A phenylalanine sits on a short strand of the Mor transcription activator domain-containing protein from Desulfovibrio, near a second phenylalanine and helices dotted with charged side chains. This surface is the target for a 92-residue helical minibinder. All the structures and binding effects here come from computation, not from measurement.

Target sequence: MSDAALPETAQVVADIIGREGALALARACKCRSLYIPKRLPLDHWLRDVVGDAHAEALSKEFPGFILPMAKCANVIRAERDKRILSMRREGMSAATIAARIGVAERTVYTVVCNNVRQ

Starting binder: QSIKELMARMIANGKDPEKRREMLKRLVKEEGPEEYGSEEEYMKIFEKYPLSESVLREIRELVRKLLRVLKEKDYDMAFIIIARIRLIVAKQ

Modelled complex:
Amino acid sequence: MSDAALPETAQVVADIIGREGALALARACKCRSLYIPKRLPLDHWLRDVVGDAHAEALSKEFPGFILPMAKCANVIRAERDKRILSMRREGMSAATIAARIGVAERTVYTVVCNNVRQ
Amino acid sequence: QSIKELMARMIANGKDPEKRREMLKRLVKEEGPEEYGSEEEYMKIFEKYPLSESVLREIRELVRKLLRVLKEKDYDMAFIIIARIRLIVAKQ
Repeated sequence: MSDAALPETAQVVADIIGREGALALARACKCRSLYIPKRLPLDHWLRDVVGDAHAEALSKEFPGFILPMAKCANVIRAERDKRILSMRREGMSAATIAARIGVAERTVYTVVCNNVRQ
Repeated sequence: QSIKELMARMIANGKDPEKRREMLKRLVKEEGPEEYGSEEEYMKIFEKYPLSESVLREIRELVRKLLRVLKEKDYDMAFIIIARIRLIVAKQ
């Protein structure tokens, strides 16, 4: 399965902390702007989302910045749908998939129906 | 005192990011697009670094993005792109 291209702003973040980190930040900030404190507190949520090393890398590069997070909703949806289809191919029921992903069963049926392949 | 000269300093090291961000903002506001320079002028910055052709190709794409961003007057994104180029160079 191919990886969906990141919007330009998210790709710049990914170049520093990796694709997984950039997507995790986009999910956490709901594709809004991200503020990076000049001094990153030990209990700052960035550390929980991307890990200490990546959070420190962002703080070192962009102290006091507001990072413009591109709208990653399409990429996040594509990654979710990819996992749904993978789980379906493994034989998992729509109900179990919905519970594990955290979506309505209807969403699982829609994703599977739009992709006639199993 | 040009964007190219500031970029060259930023590529060499990561010192004073807040000061350099403000300097970049000032230069972007004060200079017109004809003063930003061409892609090839920016690529000359990298002649002194021992970079492979594949790394130079990656940097050239970032320089293209940088020039577009400068035309849009997005100095915060310009700073981010330059920081990424520095990180690429530093890993070599």

Each trial makes replacements in the binder and is compared with the parent sequence, the best design up to that point.

## Trial 1: Positions 75 and 76

What do Tyr75Ser and Asp76Asn do on the binder's helix 5?

Prediction: The pair is computed to be favorable. Asp76 only grazes the target's Phe65, whereas Asn76 rests against it, and a neutral amide may suit an aromatic neighbor better than a negative charge does. Position 75 has no lasting target contact either way, though a contribution from it cannot be excluded. Both replacements enter the parent sequence.

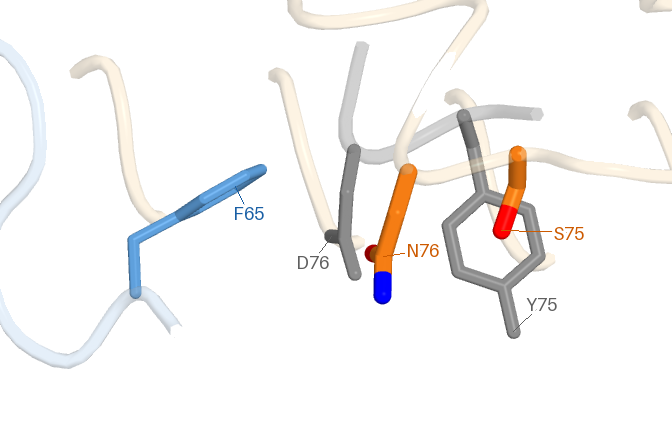
Asp76Asn and Tyr75Ser near the target's Phe65, with old side chains in gray, new ones in orange and target residues in blue. These views use one predicted model apiece and draw its polar contacts as dashes; some don't hold up in repeat predictions, and the text doesn't count them.

## Trial 2: Positions 86 and 87

How does the binder respond to Arg86Ile and Leu87Ser, farther along helix 5?

Prediction: This combination is computed to be strongly unfavorable, and the binder cannot be placed reliably. In the parent sequence, Arg86 forms a salt bridge with the target's Glu61, and Leu87 lies against its Asp15 and Ile16. Isoleucine lacks the charge and serine the nonpolar bulk, so either loss could matter.

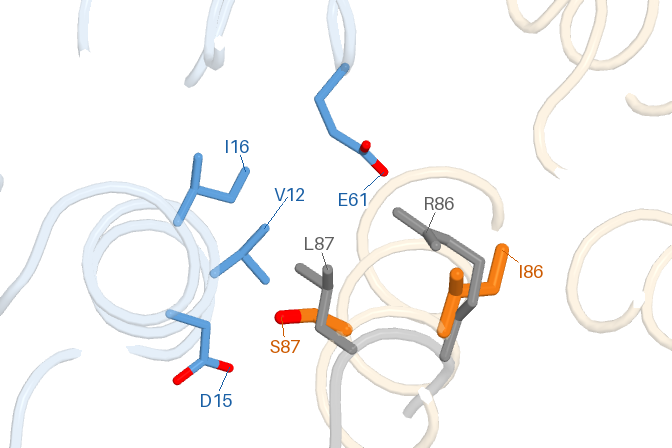
Leu87Ser and Arg86Ile with the target's Val12, Asp15, Ile16 and Glu61.

## Trial 3: Positions 80 and 84

What happens with two tyrosines, Ile80Tyr and Arg84Tyr?

Prediction: The result is computed to be very unfavorable, with no dependable binding arrangement. Ile80 nestles among the target's Thr9, Val12, Phe65, Leu67 and Pro68, where a large ring may not fit. Arg84 pairs with the target's Glu8 and touches Gln11 and Val12; tyrosine cannot supply that salt bridge.

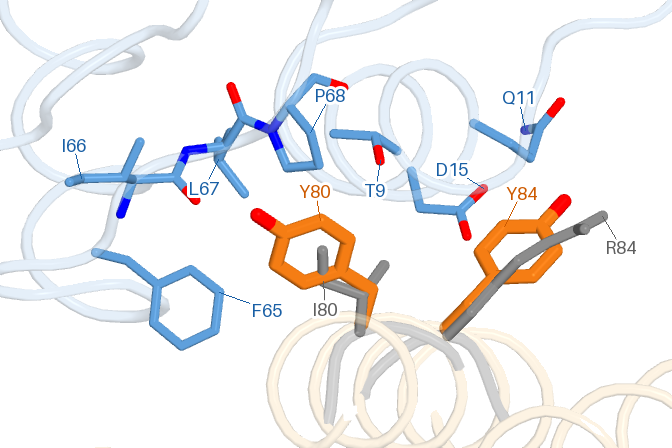
Ile80Tyr and Arg84Tyr, laid onto the parent's pose, with target residues including Thr9, Gln11, Phe65 and Leu67.

## Trial 4: Positions 18 and 84

What follows from Glu18Phe on helix 2 and Arg84Val on helix 5?

Prediction: Together they are computed to be highly unfavorable, leaving the binder's placement uncertain. Each removes a charge that has a partner on the target: Glu18 pairs with Lys38, and Arg84 with Glu8. Nonpolar side chains may be poor substitutes here, but their separate costs are unknown.

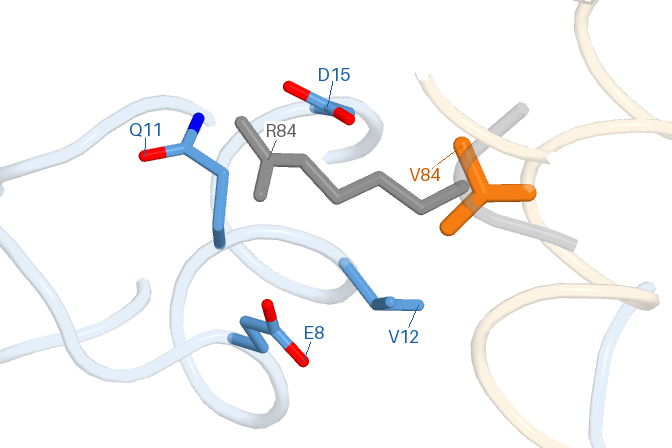
Arg84Val beside the target's Glu8, Gln11, Val12 and Asp15.

## Trial 5: Positions 17 and 91

How do the aromatic replacements Pro17Phe and Lys91Tyr fare?

Prediction: They are computed to be unfavorable by a wide margin, and no reliable complex emerges. Pro17, on helix 2, touches the target's Glu61 and Pro63. Lys91, near the binder's end, forms a salt bridge with the target's Asp15. Losing that pairing could be responsible, as could a poor fit for phenylalanine.

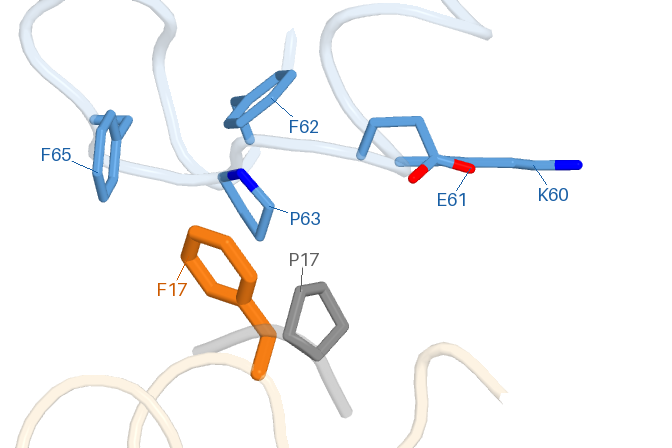
Pro17Phe near the target's Lys60, Glu61, Phe62, Pro63 and Phe65.

## Trial 6: Positions 18, 65 and 91

What is the effect of Glu18Asn, Lys65Trp and Lys91Arg?

Prediction: The set is computed to be strongly unfavorable, without a trustworthy placement. In the parent sequence, Glu18, Lys65 on helix 4, and Lys91 form salt bridges with the target's Lys38, Glu8 and Asp15, respectively. Arginine keeps its position positive, so the other replacements are likelier culprits, though none is tested alone.

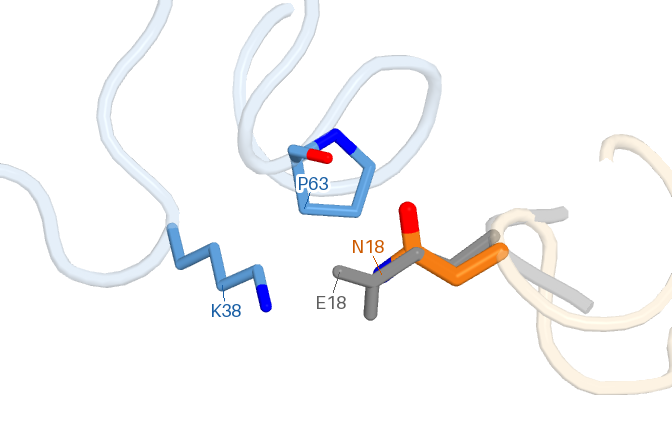
Glu18Asn with the target's Lys38 and Pro63.

## Trial 7: Positions 21 and 83

What comes of Arg21Ile on helix 2 and Ala83Thr on helix 5?

Prediction: This pair is computed to be strongly favorable. Ile21 meets the target's Phe65 as arginine does, but without bringing a charge to the ring. Thr83 keeps alanine's contact with the target's Phe62 and also reaches Val12, while the binder's Lys65 settles against the target's Glu8. Compact, branched side chains plausibly fit this nonpolar surface better. Both replacements are carried forward and share the credit.

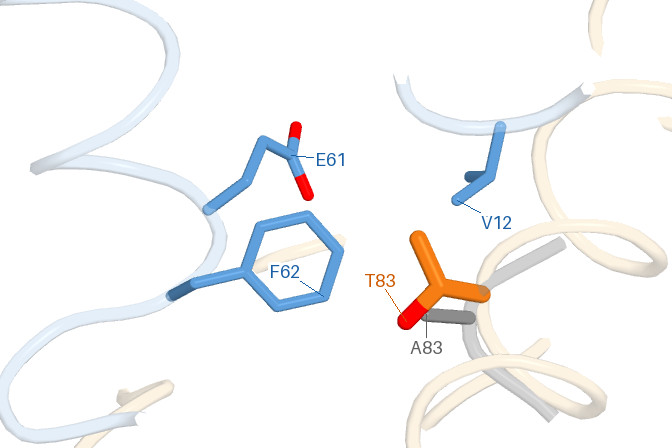
Ala83Thr among the target's Val12, Glu61 and Phe62.

## Trial 8: Positions 13 and 17

What do Asn13Ser, in a binder loop, and Pro17His change?

Prediction: The combination is computed to be about neutral. Position 13 makes no steady target contact in either form. His17 retains proline's contact with the target's Pro63, touches Glu61 and hydrogen-bonds to its backbone. The binder's Ile80 also reaches the target's Glu8, and Arg84 pairs with the target's Asp15. These additions bring no clear gain, so the parent sequence stays.

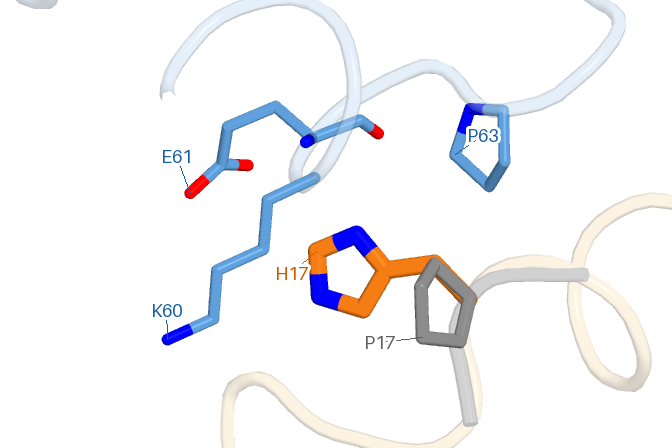
Pro17His beside the target's Lys60, Glu61 and Pro63.

## Trial 9: Positions 62 and 81

How do Leu62Asn on helix 4 and Ile81Arg on helix 5 play out?

Prediction: They are computed to be very unfavorable. Asn62 loses leucine's contact with the target's Glu8. Arg81 trades isoleucine's contact with the target's Ala5 for a salt bridge to Glu8. Elsewhere, Ile80 gains the target's Phe62 and Arg84 its Asp15. The new contacts do not explain the decline; perhaps the original nonpolar side chains help hold the binder's helices together.

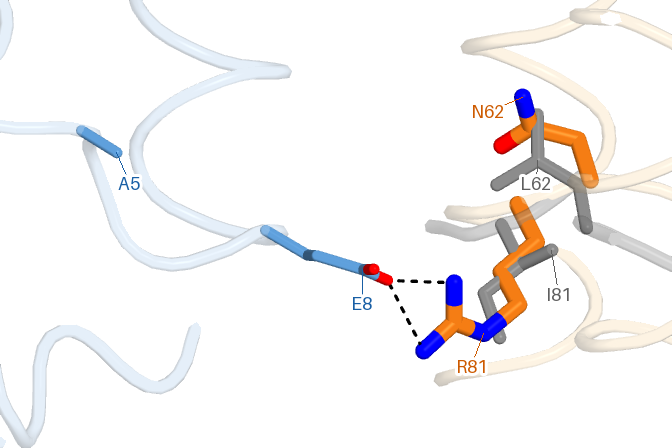
Ile81Arg and Leu62Asn near the target's Ala5 and Glu8.

## Trial 10: Positions 76 and 83

What happens when Asn76Asp is combined with Thr83Lys?

Prediction: The outcome is computed to be unfavorable. Asp76 still touches the target's Phe65. Lys83 keeps contact with the target's Val12 and Phe62, and adds a salt bridge and a backbone hydrogen bond to Glu61. However, the binder's Lys65 loses its packing against the target's Glu8, and Ile80 loses the target's Leu67. Charges beside the aromatic rings may cost more than the new bonds repay.

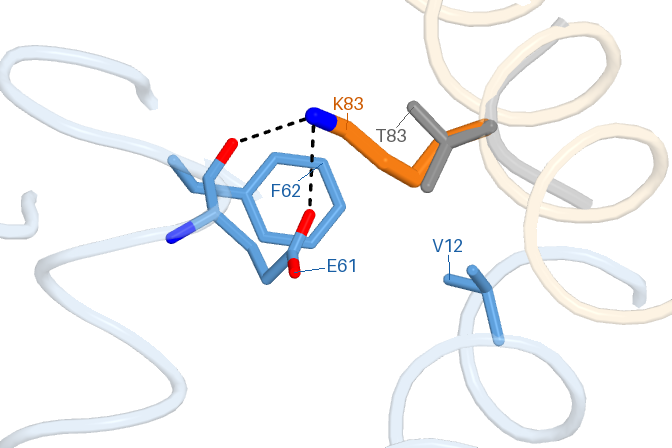
Thr83Lys with the target's Val12, Glu61 and Phe62.

## Trial 11: Positions 69 and 87

How does the binder take two threonines, Val69Thr and Leu87Thr?

Prediction: These are computed to be highly unfavorable. Val69, on helix 4, brushes the target's Ser2 and Ala5, while Thr69 has no lasting contact. Leu87 lightly touches the target's Val12, Asp15 and Ile16; Thr87 instead hydrogen-bonds to Asp15, which Arg84 also engages. Even light nonpolar contacts may be worth more than these polar ones.

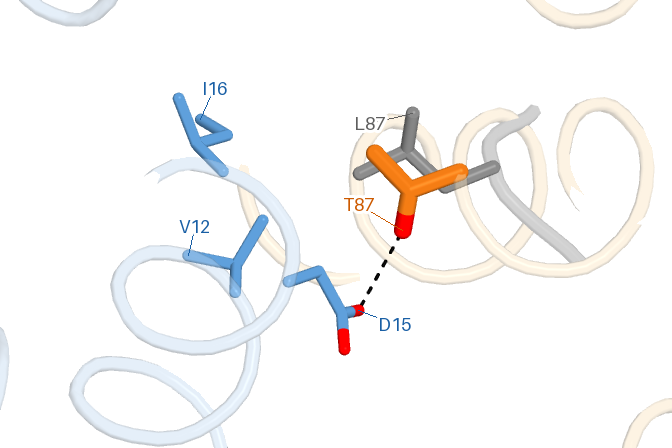
Leu87Thr beside the target's Val12, Asp15 and Ile16.

## Trial 12: Positions 62 and 79

What results from Leu62Phe and Phe79Arg?

Prediction: The pair is computed to be strongly unfavorable, and the binder finds no convincing position. Phe79, on helix 5, lies against the target's Phe62 and Phe65, so arginine would put a charge in an aromatic cluster. The binder's Leu62 touches the target's Glu8, and a ring there may also disturb the fit.

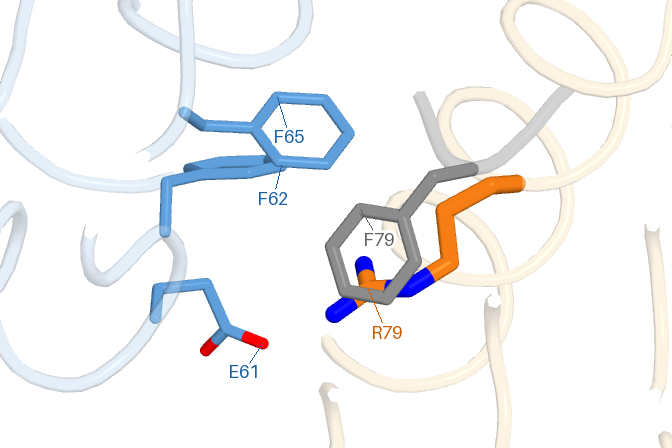
Phe79Arg near the target's Glu61, Phe62 and Phe65.

## Trial 13: Positions 62, 72 and 79

What about three smaller side chains, Leu62Ala, Glu72Asp and Phe79Leu?

Prediction: This set is computed to be unfavorable. Leu79 still meets the target's Phe62 and Phe65, but Ala62 loses the target's Glu8, and Asp72, on helix 4, loses glutamate's hydrogen bond to the target's Ser2. The binder's Glu22 gains a salt bridge with the target's Lys38, and Ile80 shifts from the target's Leu67 to its Phe62. Shorter reach may explain the loss.

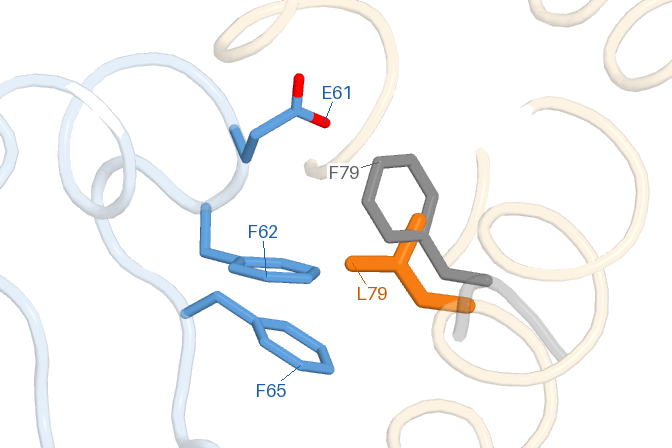
Phe79Leu with the target's Glu61, Phe62 and Phe65.

## Trial 14: Positions 17, 56 and 80

How do Pro17His, Leu56Lys and Ile80Val work together?

Prediction: The three are computed to be favorable. His17 keeps the target's Pro63, touches Glu61 and hydrogen-bonds to the backbone of Lys60 and Glu61, although the binder's Glu18 loses contact with Pro63. Ile80 touches the target's Thr9, Phe65 and Leu67; the smaller Val80 sits against Glu8, Val12, Phe65 and Pro68. Position 56, on helix 4, has no steady target contact before or after.

Since His17 brings no clear gain alongside Ser13 in trial 8, the other replacements may matter here, perhaps through a better fit for valine. All three join the parent sequence.

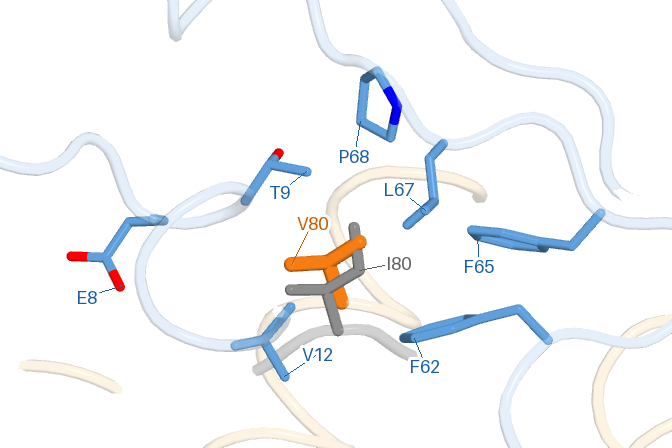
Ile80Val among target residues including Glu8, Val12, Phe65, Leu67 and Pro68.

## Trial 15: Positions 21, 80 and 83

What happens when Ile21Arg, Val80Ile and Thr83Ala restore the starting residues?

Prediction: The reversal is computed to be very unfavorable. Ile21 spans the target's Phe62, Pro63 and Phe65, whereas Arg21 keeps Phe65 and hydrogen-bonds to the Pro63 backbone. Ile80 trades the target's Glu8 for Thr9 and Leu67, and Ala83 touches the target's Phe62 instead of Val12. His17 also loses its hydrogen bond to the target's Glu61, and Met77 its contact with the target's Pro68. This supports the value of Ile21, Val80 and Thr83 as a group.

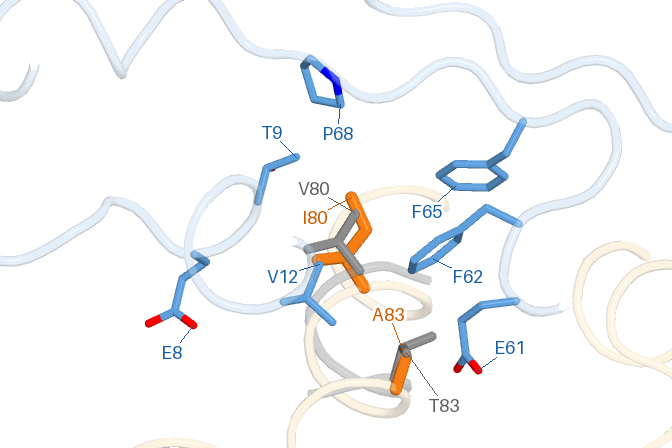
Val80Ile and Thr83Ala with target residues including Thr9, Val12, Phe62, Phe65 and Pro68.

## Trial 16: Positions 18, 21 and 87

What do Glu18Ser, Ile21Tyr and Leu87Ala do?

Prediction: They are computed to be strongly unfavorable, with no reliable placement. Serine cannot keep Glu18's salt bridge to the target's Lys38, and alanine may fall short of the target's Ile16, which Leu87 touches. Tyrosine may also crowd the space Ile21 fills beside the target's Phe62, Pro63 and Phe65.

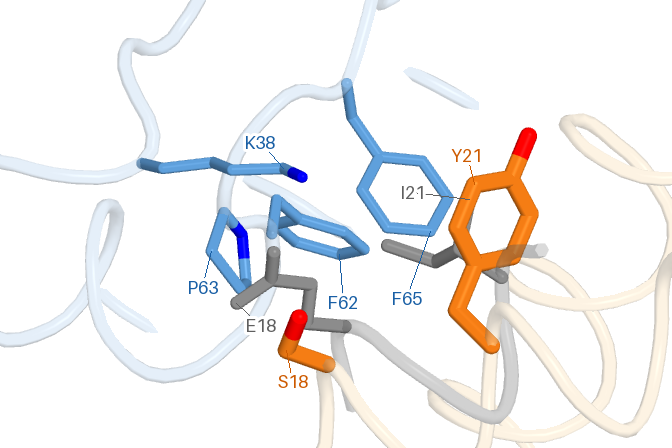
Ile21Tyr and Glu18Ser near the target's Lys38, Phe62, Pro63 and Phe65.

## What this target wants

The best design comes from trial 14 and carries Pro17His, Arg21Ile, Leu56Lys, Tyr75Ser, Asp76Asn, Ile80Val and Ala83Thr. It is computed to be far more favorable than the start, with a confidently modelled interface.

Final binder: QSIKELMARMIANGKDHEKRIEMLKRLVKEEGPEEYGSEEEYMKIFEKYPLSESVKREIRELVRKLLRVLKEKDSNMAFVIITRIRLIVAKQ

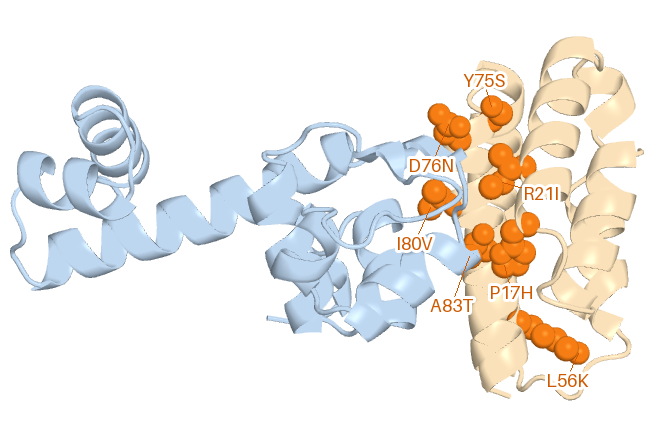
The final complex, with the target in pale blue, the binder in pale orange and side chains that differ from the start as orange spheres.

The predictions favor an uncharged center: Ile21 and Phe79 against the target's Phe62 and Phe65, with Asn76 also at Phe65. Compact Val80 and Thr83 meet the target's Val12, while nonpolar Met77 and Leu87 reach its Pro68 and Ile16. Nearby, His17 offers hydrogen bonds to the target's backbone at Lys60 and Glu61.

Around this center, they favor complementary charges: Glu18 for the target's Lys38, Lys65 and Arg84 for its Glu8, Arg86 for its Glu61, and Lys91 for its Asp15.

They argue against removing those charges, adding charge beside the target's phenylalanines, placing tyrosine at binder positions 21 or 80, shrinking Leu87 or replacing Leu62. Because every trial combines replacements, these preferences are inferences from groups. An extra hydrogen bond or salt bridge does not by itself signal better predicted binding.